The surface that this nanobody covered on its target, a CoA pyrophosphatase from an Oceanospirillaceae bacterium, was made of strands, loops and a short stretch of helix. It offered aliphatic and aromatic side chains, exposed backbone groups and several positive charges. All structures and binding outcomes described here came from computational prediction, and none was measured.

Target sequence: MHDFIAQKFVQYQPRSVNAELQTPAAVLVAITDDMANPEVILTRRAEHLPTHKGQIAFPGGKAEPEDVDLVATALREAFEEVALKPELVKVVGSMGQVLSRQGFVVTPIVGVVPASVVSQLKPNLGELDRIFTVPIHFLTDSKPVMDLLPLAAGVKQVPSFYYDEYRIWGMTAFILAELVNLAFDGRIDLYKDSGPV

Starting nanobody sequence: QLQLQESGPGLVKPSETLSLTCTVSGGLVTAVGIELSWIRQPPGKGLEWIGKIDYNGSTYYNPSLKNRVTISVDTSKNQFSLKLSSVTAADTAVYYCAREYFWDDPGYSRGQGTLVTVSS

The predicted pose of the binder on its target:
Amino acid sequence: MHDFIAQKFVQYQPRSVNAELQTPAAVLVAITDDMANPEVILTRRAEHLPTHKGQIAFPGGKAEPEDVDLVATALREAFEEVALKPELVKVVGSMGQVLSRQGFVVTPIVGVVPASVVSQLKPNLGELDRIFTVPIHFLTDSKPVMDLLPLAAGVKQVPSFYYDEYRIWGMTAFILAELVNLAFDGRIDLYKDSGPV
Amino acid sequence: QLQLQESGPGLVKPSETLSLTCTVSGGLVTAVGIELSWIRQPPGKGLEWIGKIDYNGSTYYNPSLKNRVTISVDTSKNQFSLKLSSVTAADTAVYYCAREYFWDDPGYSRGQGTLVTVSS
């Protein structure tokens, strides 16, 4: 799995956000080492939290002064949130940066983990209530559902993936779509049908 | 504090090109998860969406205006623009620019609007 994905990154030029004064952040895009049925690890935020409750996200957070780089940020946050030991992650590289509403520059860090590790993960119940995986072939084979979002000029249709009880949308869905397109022969265009209703 | 300001001529002659610029201050004009829009309100009517441009530069225009609209971004000036060709009196309106963020805390910023009158 690691070498398979790494080959797709050889000529890949990740998008950079020009935001020198913005706070850096990282997320871990952890993929299971199963060539037949690769899966990606996701979390659900706890319902009792004041912001983003029930939202589906990758493990991750803000860079701290002790982090030597954004790989260290992603691995530290994943260990804190889901008990994924850093030594079990074979890092592949980074994907294109994205900007959060608060102005955080988020770098997705791609890594490969043993498939057996998923059953050993433990949620930090102060931050999240679920750890789950999504099969990569679900993302490549599924058609996004268009949900309604009120914006400046009326209601916008925005894409969501619905996997089991989980709604995966926004930044998380965008990163998943780019991952699948880059490394798994996906042709997902999440926003081709996005526009005013 | 993010702010949008429309600028351009308030008077345009029929058959000419209406050209407006939106200057963004207090944040980046565009990034992933941001769409930039132009909207207008003709006198006594509701809001009409003109078009949008995404962070990749892909444009989407109102089909009733499609052949006359050009939206572009100048990241070096932190601006985006509207050109509307072959104007008539029906294009008289208050024109607004908008910057929409539609991910992990959806919202938008809109300018105060600028009146453009199409008259001989």

Numbering is sequential along each chain and follows no antibody scheme. Target residues are marked as such, and all others belong to the binder. Each mutant was made from, and compared with, the parent sequence, meaning the best design up to that point.

## Mutant 1: V32D/E35Q/W103T

In CDR1, V32 rested against target R15, V98 and F174, and E35 formed a salt bridge with target K156. In CDR3, W103 lay against target V98, G170, M171 and F174 and hydrogen-bonded to target Y191. The triple mutant ranked worse and could not be placed reliably. Losing nonpolar surface and a charge pair probably hurt, though the effects could not be separated.

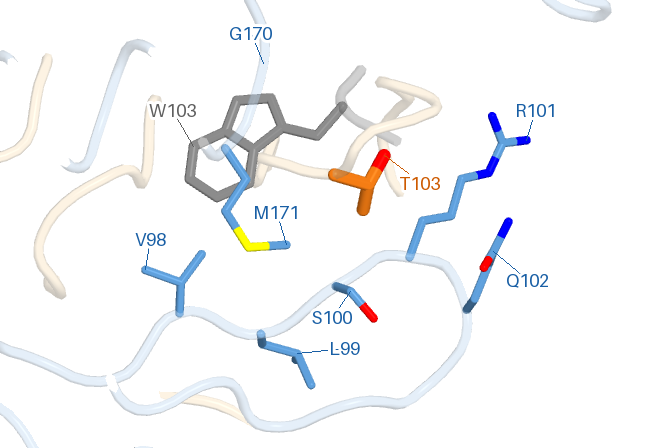
W103T is shown with the old side chain in gray, the new one in orange, and target residues including V98, G170 and M171 in blue. The close-ups each come from a single predicted structure, whose polar contacts are dashed; the description keeps to bonds found in a majority of the models.

## Mutant 2: W103V

Only the tryptophan in the hydrophobic patch around target M171 and F174 was changed. Predicted binding was weaker, and the binding mode was uncertain. Valine kept the nonpolar character but was probably too short to fill the site.

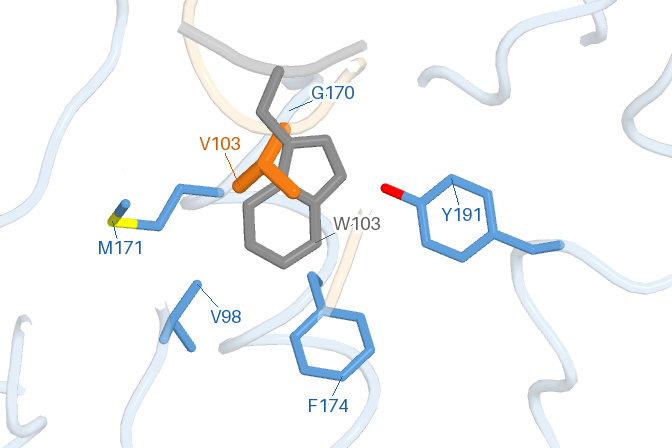
W103V is shown with target V98, G170, M171, F174 and Y191.

## Mutant 3: F102Y

F102 in CDR3, which leaned on target K156 and Y191, received a hydroxyl group. This mutant ranked better and became the parent sequence. Tyrosine kept both partners, while D105 gained a salt bridge to target R101 and P106 lost its backbone hydrogen bond to that arginine. A more polar ring may have suited the neighboring lysine, but the contacts gave no clear explanation.

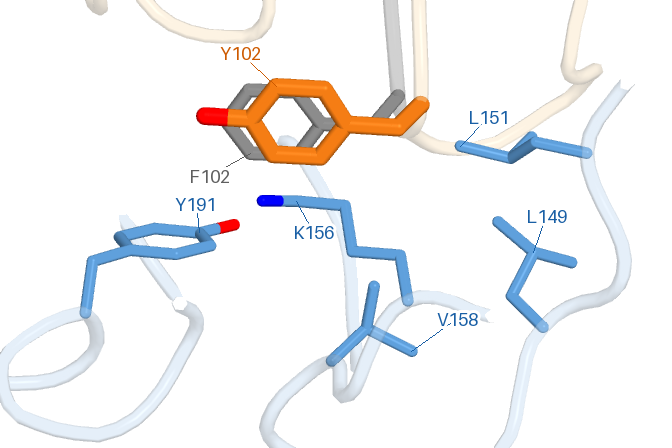
F102Y is shown among target L151, K156, V158 and Y191.

## Mutant 4: W103F

A smaller ring replaced the tryptophan that contacted target V98, G170, M171 and F174 and hydrogen-bonded to target Y191. The mutant was predicted to bind more tightly and was carried forward. Phenylalanine reached all the same residues without the hydrogen bond, and W49 in the framework gained contact with target A153, although the D105 salt bridge disappeared. Aromatic fit seemed to matter more here than the polar bond.

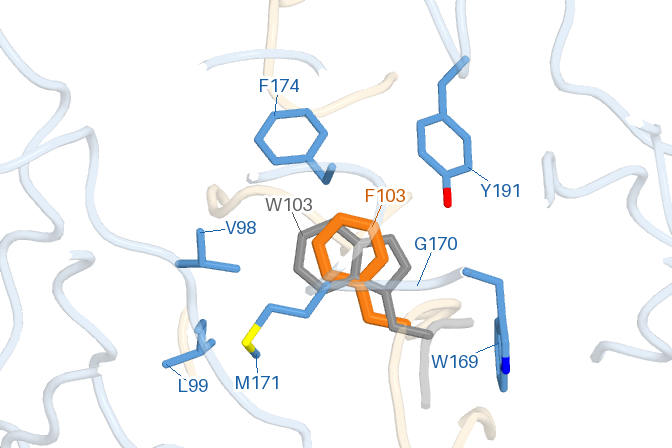
W103F is shown beside target V98, M171, F174 and Y191.

## Mutant 5: E35L/Y101K/D104E

E35 paired with target K156 and hydrogen-bonded to target S194. In CDR3, Y101 lay along target L99, S100 and R101, bonding to the backbone there, and D104 grazed target H52, Q55 and nearby residues. Predicted binding was far weaker, with no dependable pose. Removing the salt bridge or bringing a lysine near target R101 could each have contributed.

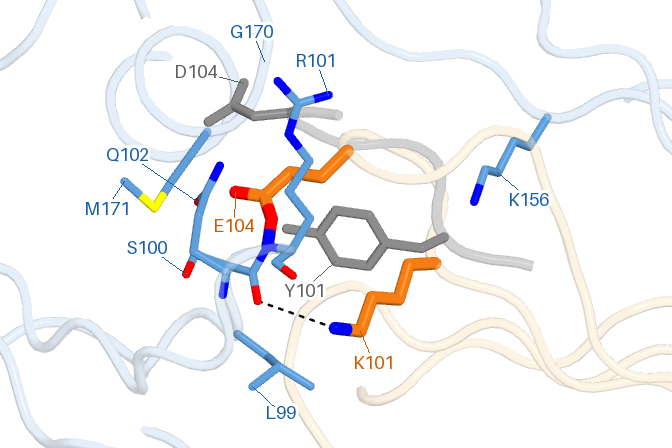
Y101K and D104E are shown with target L99, S100, R101 and M171.

## Mutant 6: F103E

Glutamate replaced the ring nestled among target V98, G170, M171, F174 and Y191. The mutant ranked far worse, and its position on the target was unresolved. Burying a charge in this largely nonpolar site would probably cost hydration with little in return.

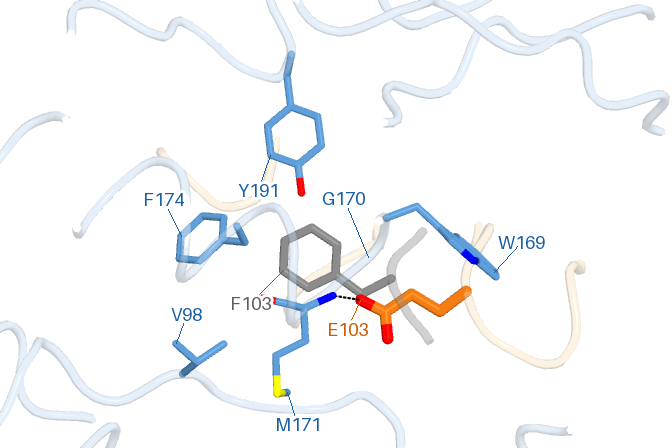
F103E is shown near target V98, M171, F174 and Y191.

## Mutant 7: E100V/Y102I/Y108V

These CDR3 positions all became aliphatic. E100 and Y108 had contacted target L151 and A152, with E100 also bonding to that loop's backbone, and Y102 had met target K156 and Y191. Predicted binding was about unchanged, so the parent sequence stayed. In a shifted pose, V100 reached target V197, I102 kept target Y191, and V108 only brushed target L151. The E35 salt bridge was lost, but new contacts from V32 and I34 to target L99 may have compensated.

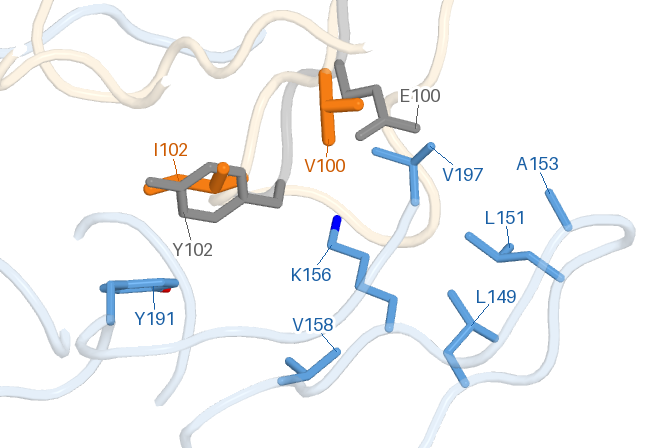
Y102I and E100V are shown with target L151, K156, Y191 and V197.

## Mutant 8: Y101N/F103I

Two rings were removed, one lying along target L99 to R101 and the other in the patch around target F174. The mutant was predicted to bind far more weakly. N101 retained only a hydrogen bond to the backbone of target L99. I103 gained a backbone bond to target M171 but no longer reached target V98 or G170. Reduced packing was the likely cost, at either position or both.

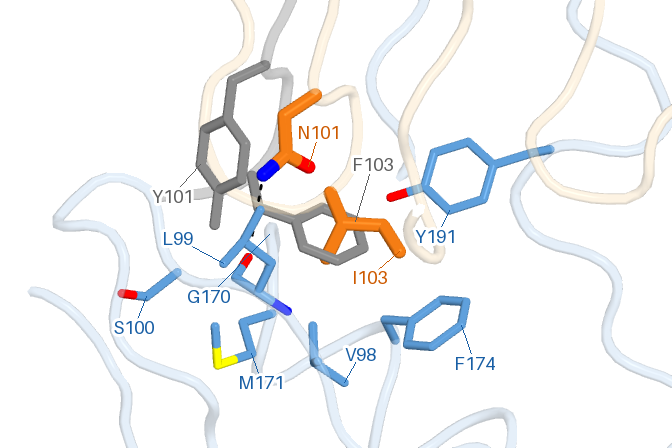
F103I and Y101N are shown among target V98, L99, M171 and F174.

## Mutant 9: D104W

Tryptophan replaced an aspartate that made only glancing contact with target H52, Q55, R101 and W169 to M171. It ranked far worse and gave no trustworthy pose. Light contact need not mean spare room, and the large ring may not have fitted these partly polar surroundings.

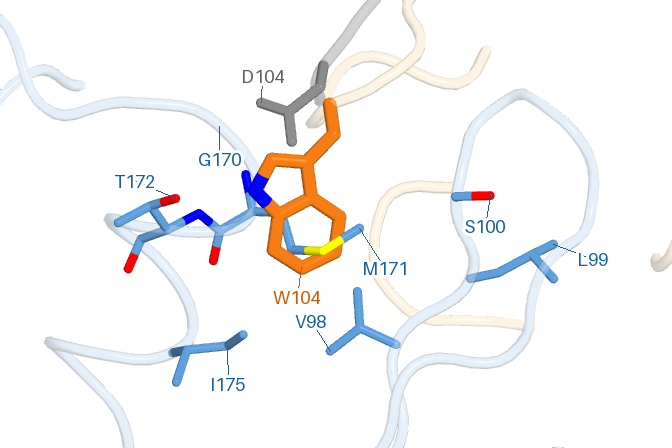
D104W is laid onto the parent sequence's pose, near target V98, S100, G170 and M171.

## Mutant 10: V32I

V32, set against target R15 and F174, was enlarged by one carbon. Predicted binding became far weaker. Isoleucine touched the same residues, while K52 in CDR2 lost its hydrogen bond to the backbone of target S194 and D105 regained its salt bridge. A tight steric limit was possible, but the contacts did not explain so large a drop.

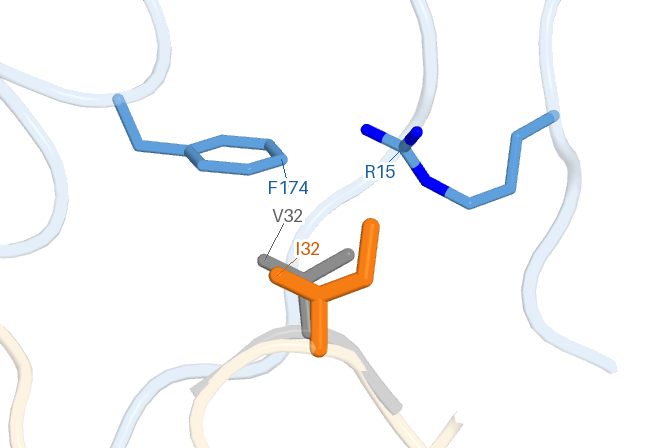
V32I is shown with target R15 and F174.

## Mutant 11: Y60L/D104F

Y60 in CDR2 hydrogen-bonded to the backbone of target K192, and D104 sat loosely by target H52 and Q55. Mutating both gave a design that ranked far worse and lacked a reliable pose. This again suggested that a ring was unwelcome at 104, although removing the tyrosine may also have mattered.

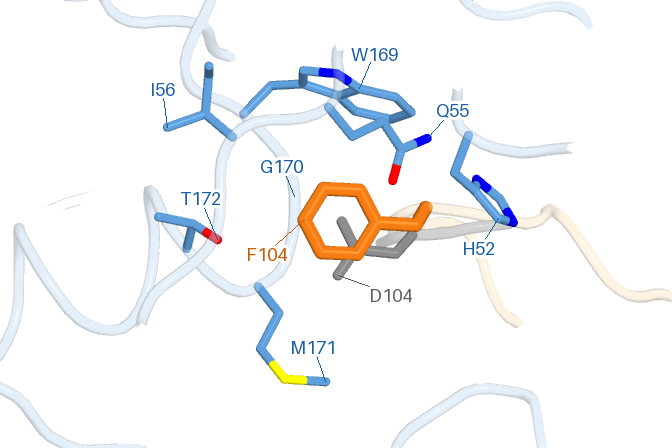
D104F is shown beside target H52, Q55, W169 and M171.

## Mutant 12: Y60W/D104W/P106Q

Tryptophans went into the same two positions, and glutamine replaced P106, a CDR3 residue that touched target L149 and W169 and bonded through its backbone to target R101. Binding was predicted to be far weaker. W104 did contact target Q55 and R101, but neither W60 nor Q106 held a consistent contact, and E100 lost its bond to target A152. Those losses probably outweighed the added packing.

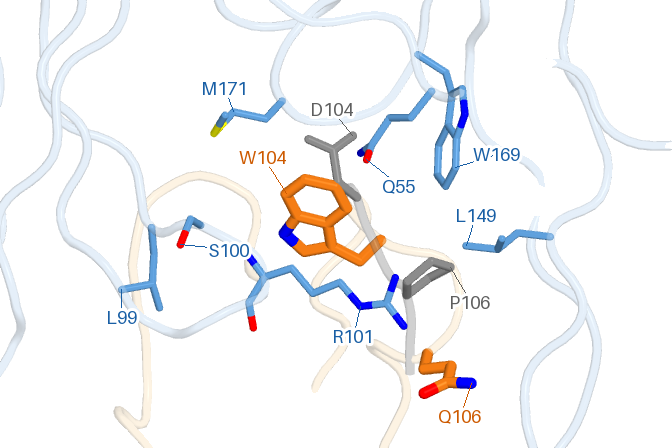
D104W and P106Q are shown with target Q55, R101, L149 and W169.

## Mutant 13: E35Y

The glutamate that engaged target K156 and S194 was mutated on its own. The result ranked far worse. Tyrosine merely skimmed target Y191 and S194, the binder shifted, and E100 lost its bond to target A152. Since mutant 7 had tolerated losing the salt bridge, the ring's bulk may have mattered along with the missing charge.

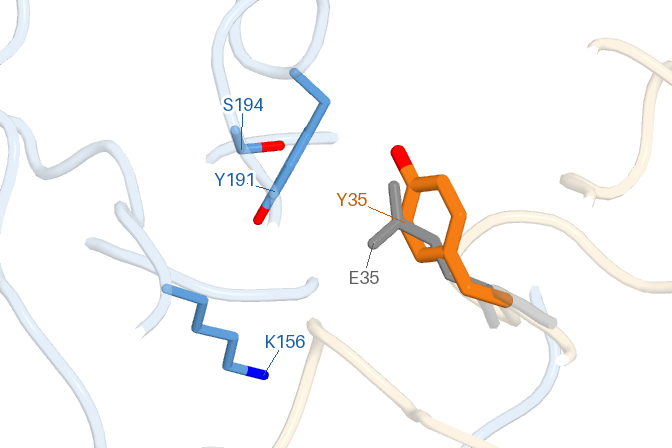
E35Y is shown near target K156, Y191 and S194.

## Mutant 14: Y108F

Y108, lying against target L151 and A152, lost its hydroxyl. The mutant was predicted to bind more weakly. F108 kept only target A152, and hydrogen bonds from K52 and D105 to the target disappeared. The change may have subtly repositioned CDR3.

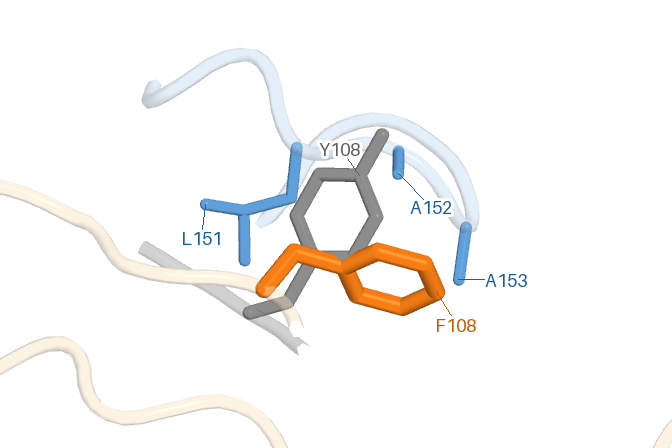
Y108F is shown beside target L151, A152 and A153.

## Mutant 15: L28V/V32P

Both mutations fell in CDR1, where L28 touched target L99 and V32 touched target R15 and F174. This mutant ranked far better and became the parent sequence. V28 now met target V17, and P32 added target V98 to the valine's partners. In CDR2, K52 left the like charge of target K156 and bonded to the backbone of target A153, while D54 formed a salt bridge with that target lysine. Proline may have stiffened the loop in a shape that allowed better charge pairing, but neither mutation was tested alone.

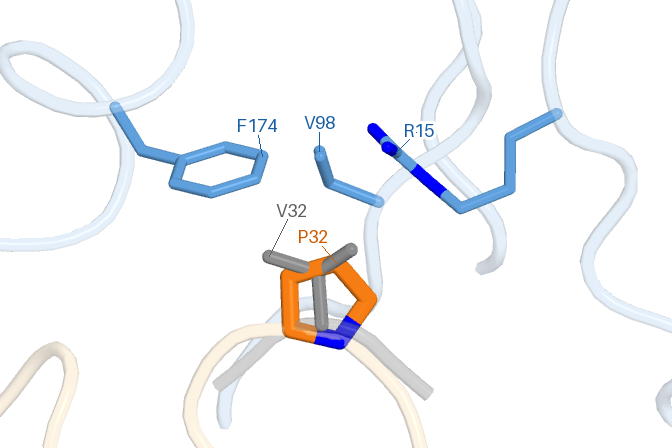
V32P is shown with target R15, V98 and F174.

## Mutant 16: V28A/G107K/Y108L

V28 contacted target V17, while in CDR3 G107 was just within reach of target R101 and Y108 rested on target A152. Predicted binding was stronger, and all three mutations were kept. A28 only grazed target V17 and N18, K107 lay against target R101, L108 held target A152, and Y102 gained target V158. Added packing perhaps outweighed the repulsion between lysine and arginine, though no single mutation could be credited.

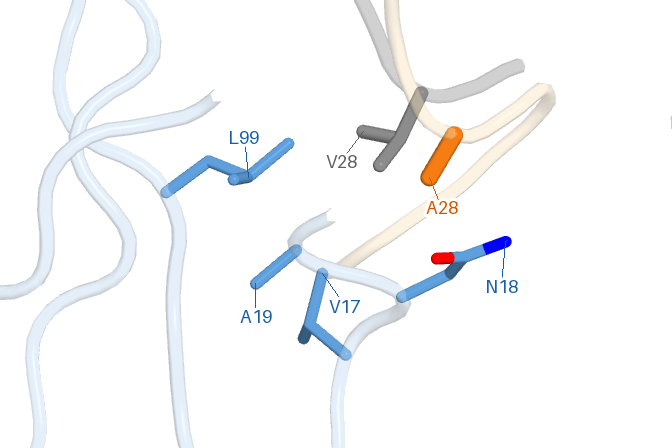
V28A is shown near target V17, N18, A19 and L99.

## Mutant 17: Y60N/Y102H/F103W

In this parent sequence, Y60 covered target G195 and P196, Y102 contacted target L151, K156, V158 and Y191, and F103 filled the hydrophobic patch. The mutant ranked far worse. N60 scarcely reached target P196, H102 kept only target K156, and the favorable arrangement of K52 and D54 was undone. W103 restored the hydrogen bond to target Y191, which apparently could not offset these losses.

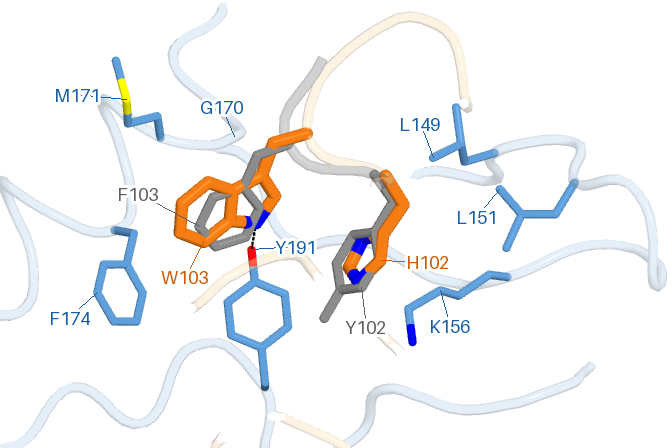
F103W and Y102H are shown among target L151, K156, M171, F174 and Y191.

## What the predictions favored

Mutant 16 was the best design overall. It carried L28A/V32P/F102Y/W103F/G107K/Y108L relative to the start, ranked far better than that sequence, and had a confidently predicted interface.

Final sequence: QLQLQESGPGLVKPSETLSLTCTVSGGAVTAPGIELSWIRQPPGKGLEWIGKIDYNGSTYYNPSLKNRVTISVDTSKNQFSLKLSSVTAADTAVYYCAREYYFDDPKLSRGQGTLVTVSS

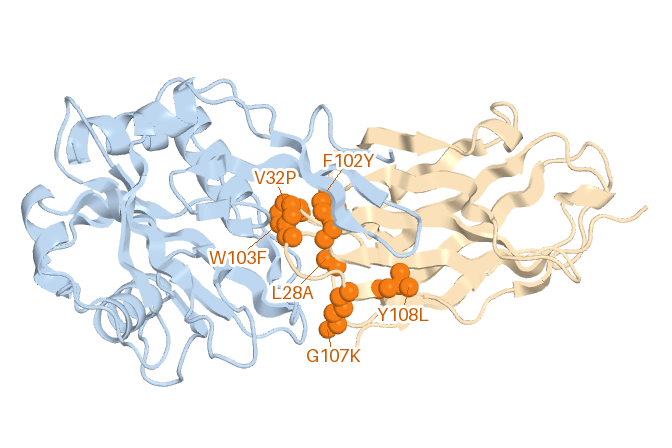
The final complex is shown with the target in pale blue, the binder in pale orange, and side chains that differ from the start as orange spheres.

The predictions favored an aromatic core in CDR3: Y101 along target L99 to R101, Y102 against target K156 and Y191, and F103 on target M171 and F174. At 103, phenylalanine outranked tryptophan, while valine and glutamate fared poorly. Around this core, the small, polar D104 hydrogen-bonded to target H52 and Q55, and E100, P106 and L108 held the target loop region from L149 to A152.

Outside CDR3, the preferred design combined proline at 32 with a small residue at 28, kept Y60 on target G195 and P196, and faced target K156 with the acidic E35 and D54 while K52 pointed elsewhere. The changes to avoid, on these predictions, were isoleucine at 32, tyrosine at 35, a large ring at 104, and a small or acidic side chain at 103.